# Side-chain changes in a minibinder against an anti-sigma factor antagonist

The starting design was a helical minibinder of 68 residues that could not be placed reliably on its target, an anti-sigma factor antagonist from Bacillales. All structures, and all effects of changes on binding, were computed rather than measured.

Target sequence: MKVMRFNMDFQENNKEYVFFLSGELDLSVAPQLRLALEPIVNKTDKPMIINLKDLTYIDSTGIGIIISVLKLRREIKSSFVVREVPESIKRLFDLTGISGFLCDGTENPV

Starting binder: SEMERIVEEGLDGELLRRYYREQRAAYRRALERAFPGEAGEAIRRRLMREFLETFLEIARLYARRRRQ

Here is the predicted structure of the unmutated complex.
Amino acid sequence: MKVMRFNMDFQENNKEYVFFLSGELDLSVAPQLRLALEPIVNKTDKPMIINLKDLTYIDSTGIGIIISVLKLRREIKSSFVVREVPESIKRLFDLTGISGFLCDGTENPV
Amino acid sequence: SEMERIVEEGLDGELLRRYYREQRAAYRRALERAFPGEAGEAIRRRLMREFLETFLEIARLYARRRRQ
């Protein structure tokens, strides 16, 4: 059993807004993460990235956040990409359809 | 609830439906722990609605992919 503290690191450069998520993303941190994402998710000038390289666990709360960001970014016609998805989390993305949707021609990163 | 049933009926496949039911139960419990009592009722209701809407979107994603 791993006990990983959730952490989020936000970085911005000329090309991208990037959120690096690590540890365990579940309900206990999900509302705070939603609130942190909201001022960025509406920005249309650069792609938004969520990097999951160091994330060890995600539940439906986290899945829901990813889908809600994807939906909003589609509505404002701005790019959203999820990068470096660990295998354990990729299985959940496959189950919930997120992997295919991100590869779907209608939602391909621009 | 009625919306919970509608969501479940829209999900394609027993594996995904089982995942939905498990996540729904866990999420409800976690909301009660994080936002207890009457003071938390409004945010629990909002977050539960957002949870259900998330799975409705998952159902729509599967419907599109099944046709492809």

Each candidate was made from the running best, and all changes were in the binder.

## 1. R to E at position 64

R64 lay in helix 3, with no assignable contacts in the uncertain starting complex. With glutamate there, the candidate ranked higher and became the running best. E64 formed a salt bridge with target R74 and rested against target F101. Removing a positive charge near R74 probably helped the helix settle.

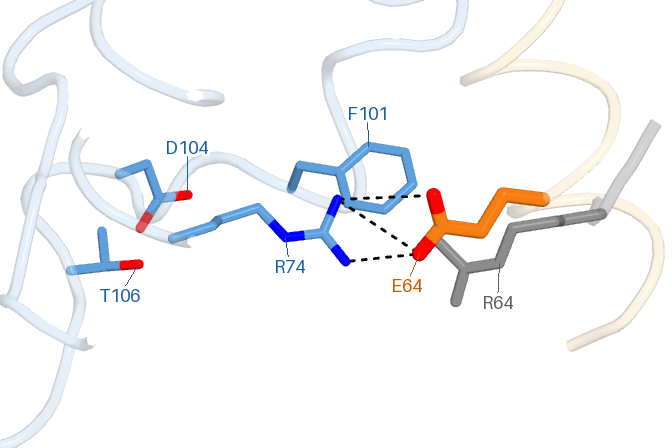
R to E at position 64 near target R74 and F101, with the old side chain gray, the new one orange and target residues blue. Each close-up shows one of several predicted models, with close polar atoms joined by dashes; a bond that most other predictions lack is treated as absent in the text.

## 2. E to S at position 64 and R to H at position 65

E64 had paired with target R74 and touched F101, while its neighbor R65 lay against target G100 and F101. Predicted affinity decreased sharply, and both changes were dropped. The binder no longer had a dependable placement, perhaps because adjacent contacts around target F101 were disturbed together.

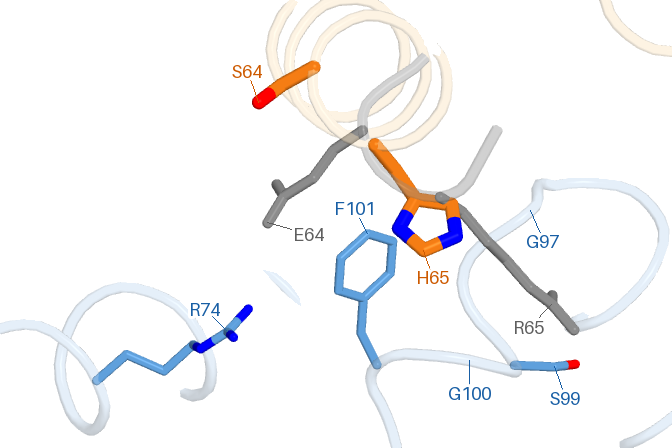
E to S at position 64 and R to H at position 65, near target R74, G100 and F101.

## 3. Y to N at position 62

Y62, in helix 3, leaned on target T96 and G97. The asparagine candidate scored far above the running best and replaced it. N62 hydrogen-bonded to the backbone of target T96, and binder R65 gained a bond to that of G97. A compact polar side chain apparently suited this helix end, outweighing contacts lost elsewhere, including the salt bridge from binder E57 to target K71.

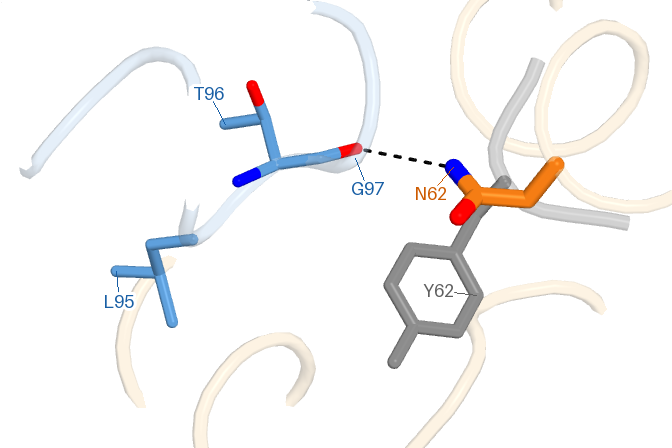
Y to N at position 62, beside target L95, T96 and G97.

## 4. N to S at position 62

Serine replaced the asparagine bonded to the backbone of target T96. The change was computed to be unfavorable, so N62 stayed. S62 made no persistent target contact and, although polar, was probably too short to reach.

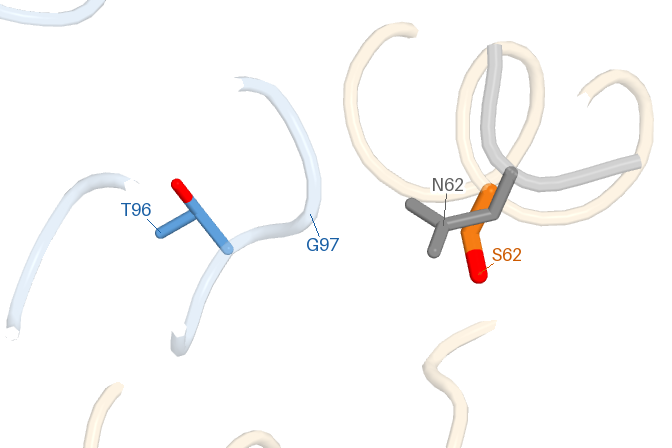
N to S at position 62, with target T96 and G97.

## 5. L to I at position 61

L61, in helix 3, rested against target F101. Its isomer was predicted to be highly damaging, and leucine was retained. I61 still touched F101, but binder E64 and R65 lost that ring, and E64 lost its salt bridge to target R74. Branching nearer the backbone may have shifted the helix, at a cost that new contacts elsewhere did not repay.

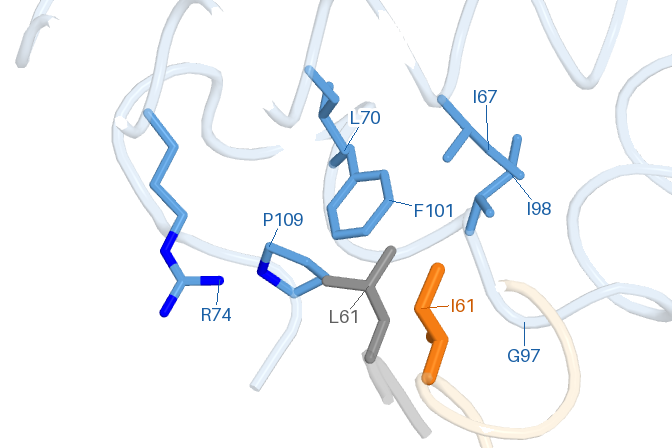
L to I at position 61, among target I67, L70, R74 and F101.

## 6. L to M at position 15 and E to R at position 57

L15, in helix 2, touched target L95, and E57, in helix 3, lay against target I67 and K71. This candidate ranked far lower and was set aside. M15 kept the L95 contact. R57 still met I67 but brought positive charge close to K71, making repulsion the likelier cause, though the changes were not separated.

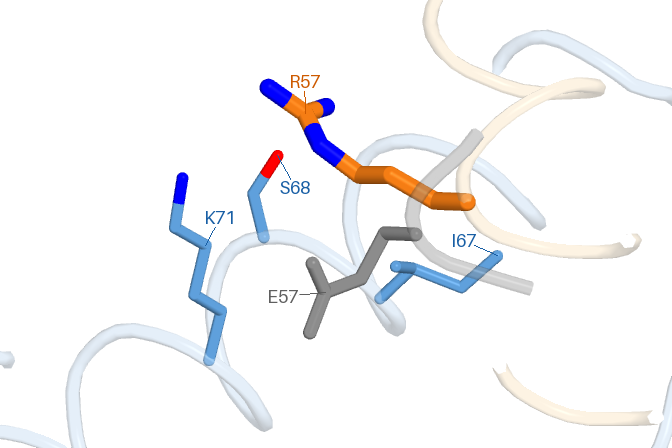
E to R at position 57, near target I67, S68 and K71.

## 7. Y to Q at position 19 and E to W at position 57

Y19, in helix 2, covered target L92 and L95, while E57 met target I67 and K71. A large decrease in predicted affinity followed, and neither change was kept. No reliable arrangement emerged. Stripping the ring from the leucines, adding bulk beside K71, or both could have been responsible.

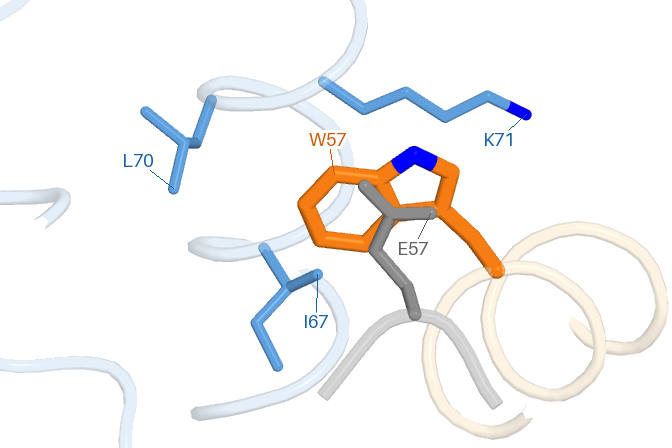
E to W at position 57, with target I67, L70 and K71.

## 8. L to F at position 16 and L to K at position 31

On helix 2, L16 contacted target L95 and T96, and L31 contacted target L27. The pair was predicted to be tolerated, with no clear gain, so the running best stood. F16 kept only T96, and K31 just grazed L27. New contacts from binder L47 to target L27 and binder F55 to target S60 may have compensated.

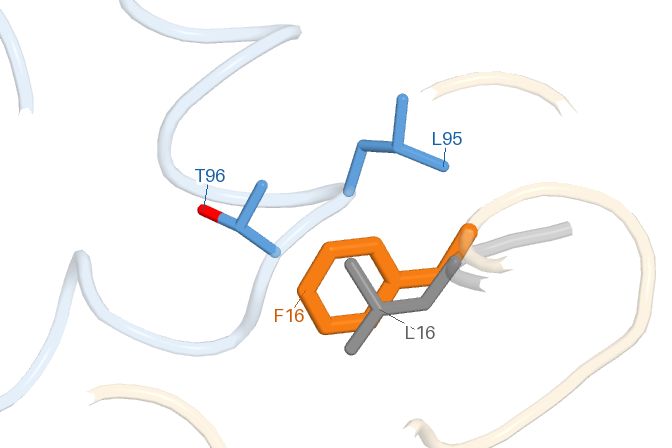
L to F at position 16, beside target L95 and T96.

## 9. Q to Y at position 23

Q23, in helix 2, sat against target S60 and hydrogen-bonded to both its backbone and side chain. Tyrosine scored far below the running best and was discarded. Y23 lay against target D59 and S60 without those bonds, suggesting that packing alone could not replace the amide.

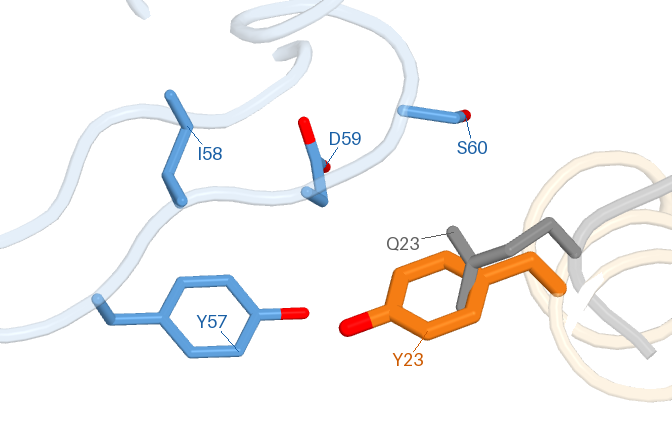
Q to Y at position 23, near target Y57, D59 and S60.

## 10. A to R at position 34 and E to D at position 57

A34, in helix 2, scarcely reached target L27, and E57 touched target I67 and K71 without a salt bridge. Predicted affinity increased, and both changes were carried forward. Binder R34 hydrogen-bonded to the backbone of target L27 and met S28. D57 kept its predecessor's contacts and formed a salt bridge with K71, while binder L61 gained target L70. Either new polar interaction could have contributed.

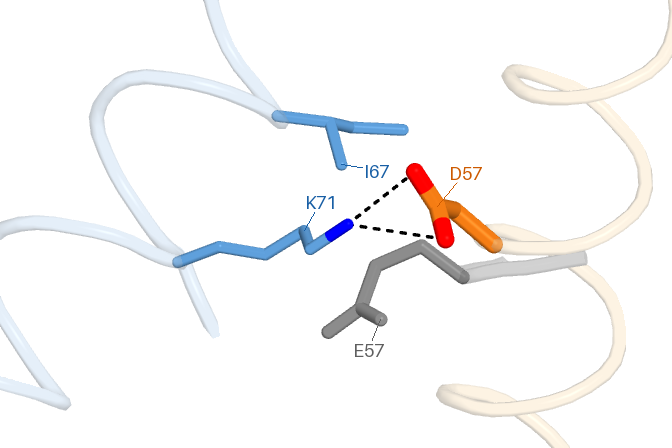
E to D at position 57, with target I67 and K71.

## 11. L to M at position 31 and E to D at position 64

L31 rested on target L27, and E64 engaged target R74 and F101. The candidate ranked about level and was not adopted. M31 only brushed L27, which binder L47 now contacted, and D64 had no lasting target contact. The bridge to R74 therefore seemed dispensable here, at least with the position still acidic.

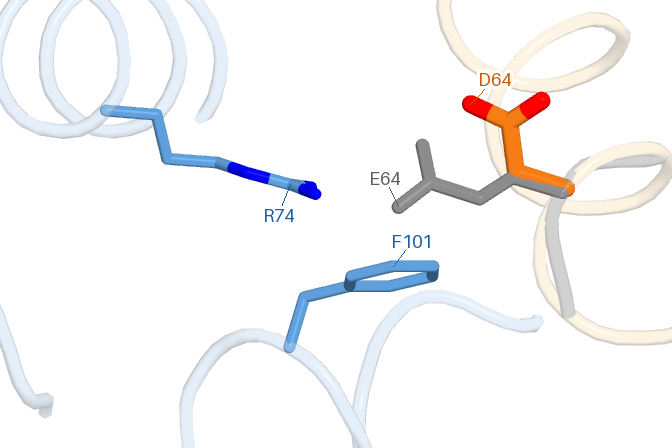
E to D at position 64, near target R74 and F101.

## 12. L to P at position 15 and Y to V at position 27

Along helix 2, L15 met target L95, and binder Y27 met target L27. Together the changes were computed to be favorable, giving a new running best. P15 hardly reached L95, V27 only skimmed target S60, and binder R34 lost its backbone hydrogen bond to the target. These reduced contacts did not explain the gain.

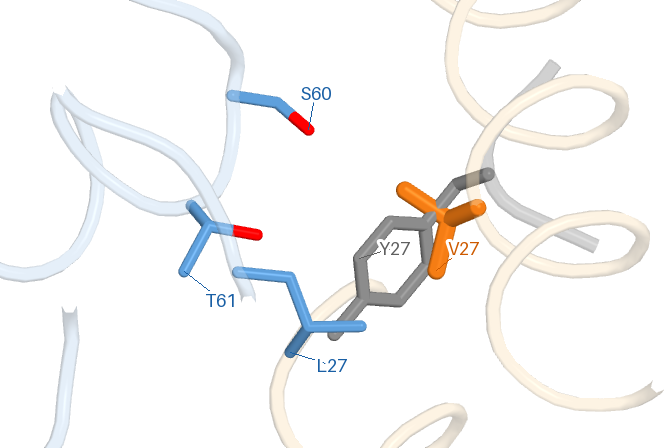
Y to V at position 27, near target L27, S60 and T61.

## 13. Q to K at position 23

Q23 still held its hydrogen bonds to target S60. With lysine the design ranked lower, so glutamine remained. K23 made only glancing contact with target Y57, and binder F55 also parted from S60. As with tyrosine, the likely cost was losing an amide able to both donate and accept hydrogen bonds.

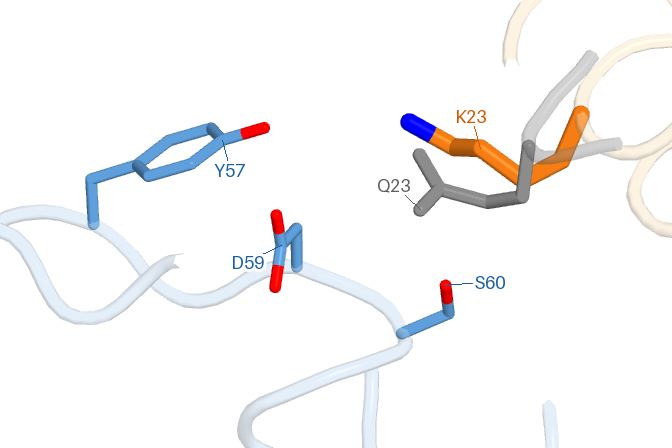
Q to K at position 23, with target Y57, D59 and S60.

## 14. I to N at position 58

I58, in helix 3, nestled against target I67 and T96. Asparagine was predicted to be severely damaging and was not kept. The binder's position became uncertain, plausibly because a polar group had replaced hydrophobic packing within the interface.

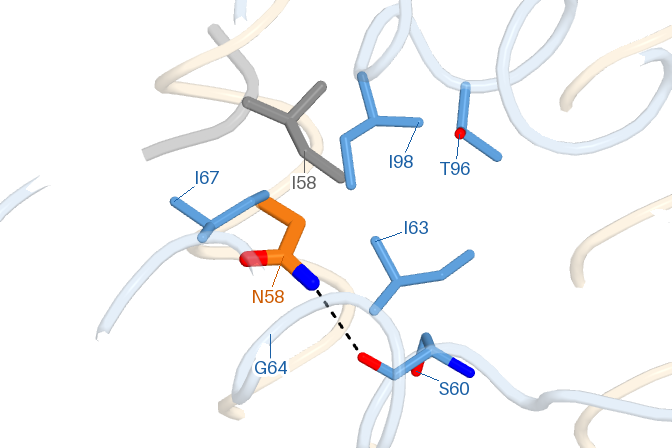
I to N at position 58, among target I63, I67, T96 and I98.

## 15. T to I at position 54 and E to K at position 64

On helix 3, T54 lay over target G64, and binder E64 contacted target R74 and F101. The candidate scored far below the running best, which stood. I54 kept the glycine contact, but K64 found no stable partner, and binder D57 and L61 lost packing against target K71 and L70, respectively. Positive charge near R74 was a plausible cause, although the bulkier I54 may have shared the blame.

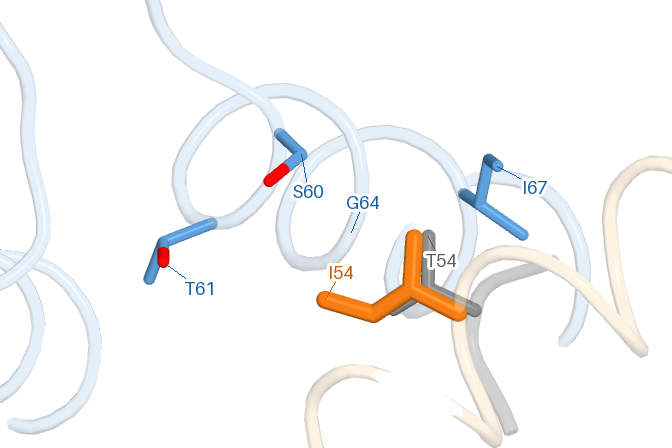
T to I at position 54, near target S60, G64 and I67.

## 16. N to Y at position 62

N62, bonded to the backbone of target T96, was returned to the starting tyrosine. Predicted affinity decreased, and asparagine was retained. Y62 lacked the bond and merely grazed target G97, again suggesting that this spot favored backbone hydrogen bonding over bulk.

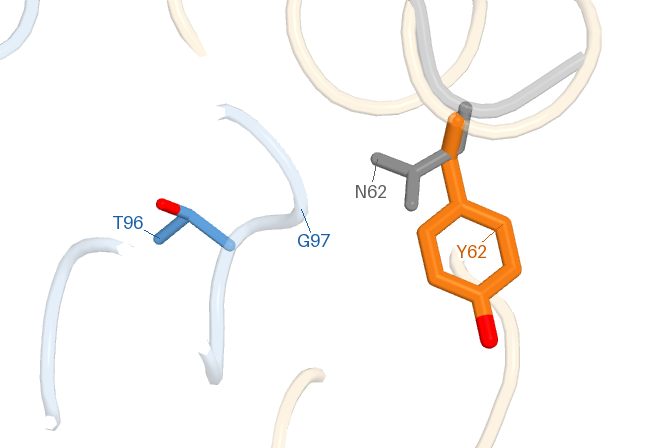
N to Y at position 62, beside target T96 and G97.

## The overall best and what the target favored

Candidate 12 was the overall best, ranking far higher than the start, with a confidently predicted interface. It differed from the start in carrying P15, V27, R34, D57, N62 and E64.

Final binder: SEMERIVEEGLDGEPLRRYYREQRAAVRRALERRFPGEAGEAIRRRLMREFLETFLDIARLNAERRRQ

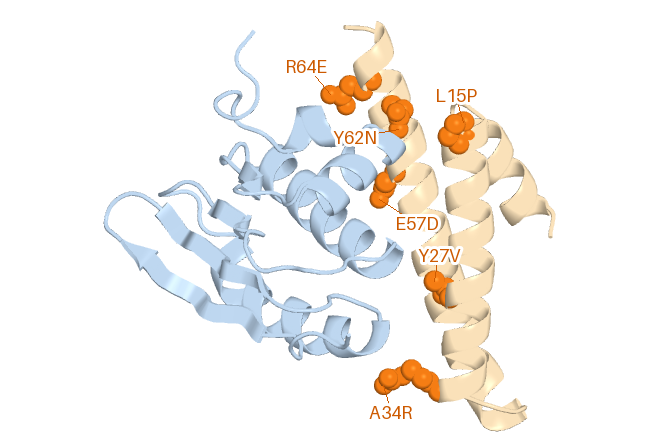
The final complex, with the target pale blue, the binder pale orange and side chains that differ from the start as orange spheres.

Binder helices 2 and 3 carried the modelled interface. The clearest preferences came from single changes. The predictions favored amides at binder Q23, for target S60, and at N62, for the backbone of target T96. They also favored hydrophobic side chains at binder I58, against target I67 and T96, and at L61, against target I67, L70 and F101, where even isoleucine was a poor substitute.

Acidic residues were favored at binder positions 57 and 64, facing target K71 and R74, although the evidence at 57 came only from paired changes. With the same caveat, the predictions supported an aromatic binder Y19 over target L92 and L95, binder R65 beside target G97 and F101, and binder R34 near target S28. Binder E50 paired with the target's own R34, and binder F51 and F55 met target S60, but none was varied. Binder positions 16 and 31 appeared more permissive.

The predictions argued against positive charge opposite target K71 or R74, a polar residue at binder position 58, and any loss of the hydrogen bonds made from positions 23 and 62.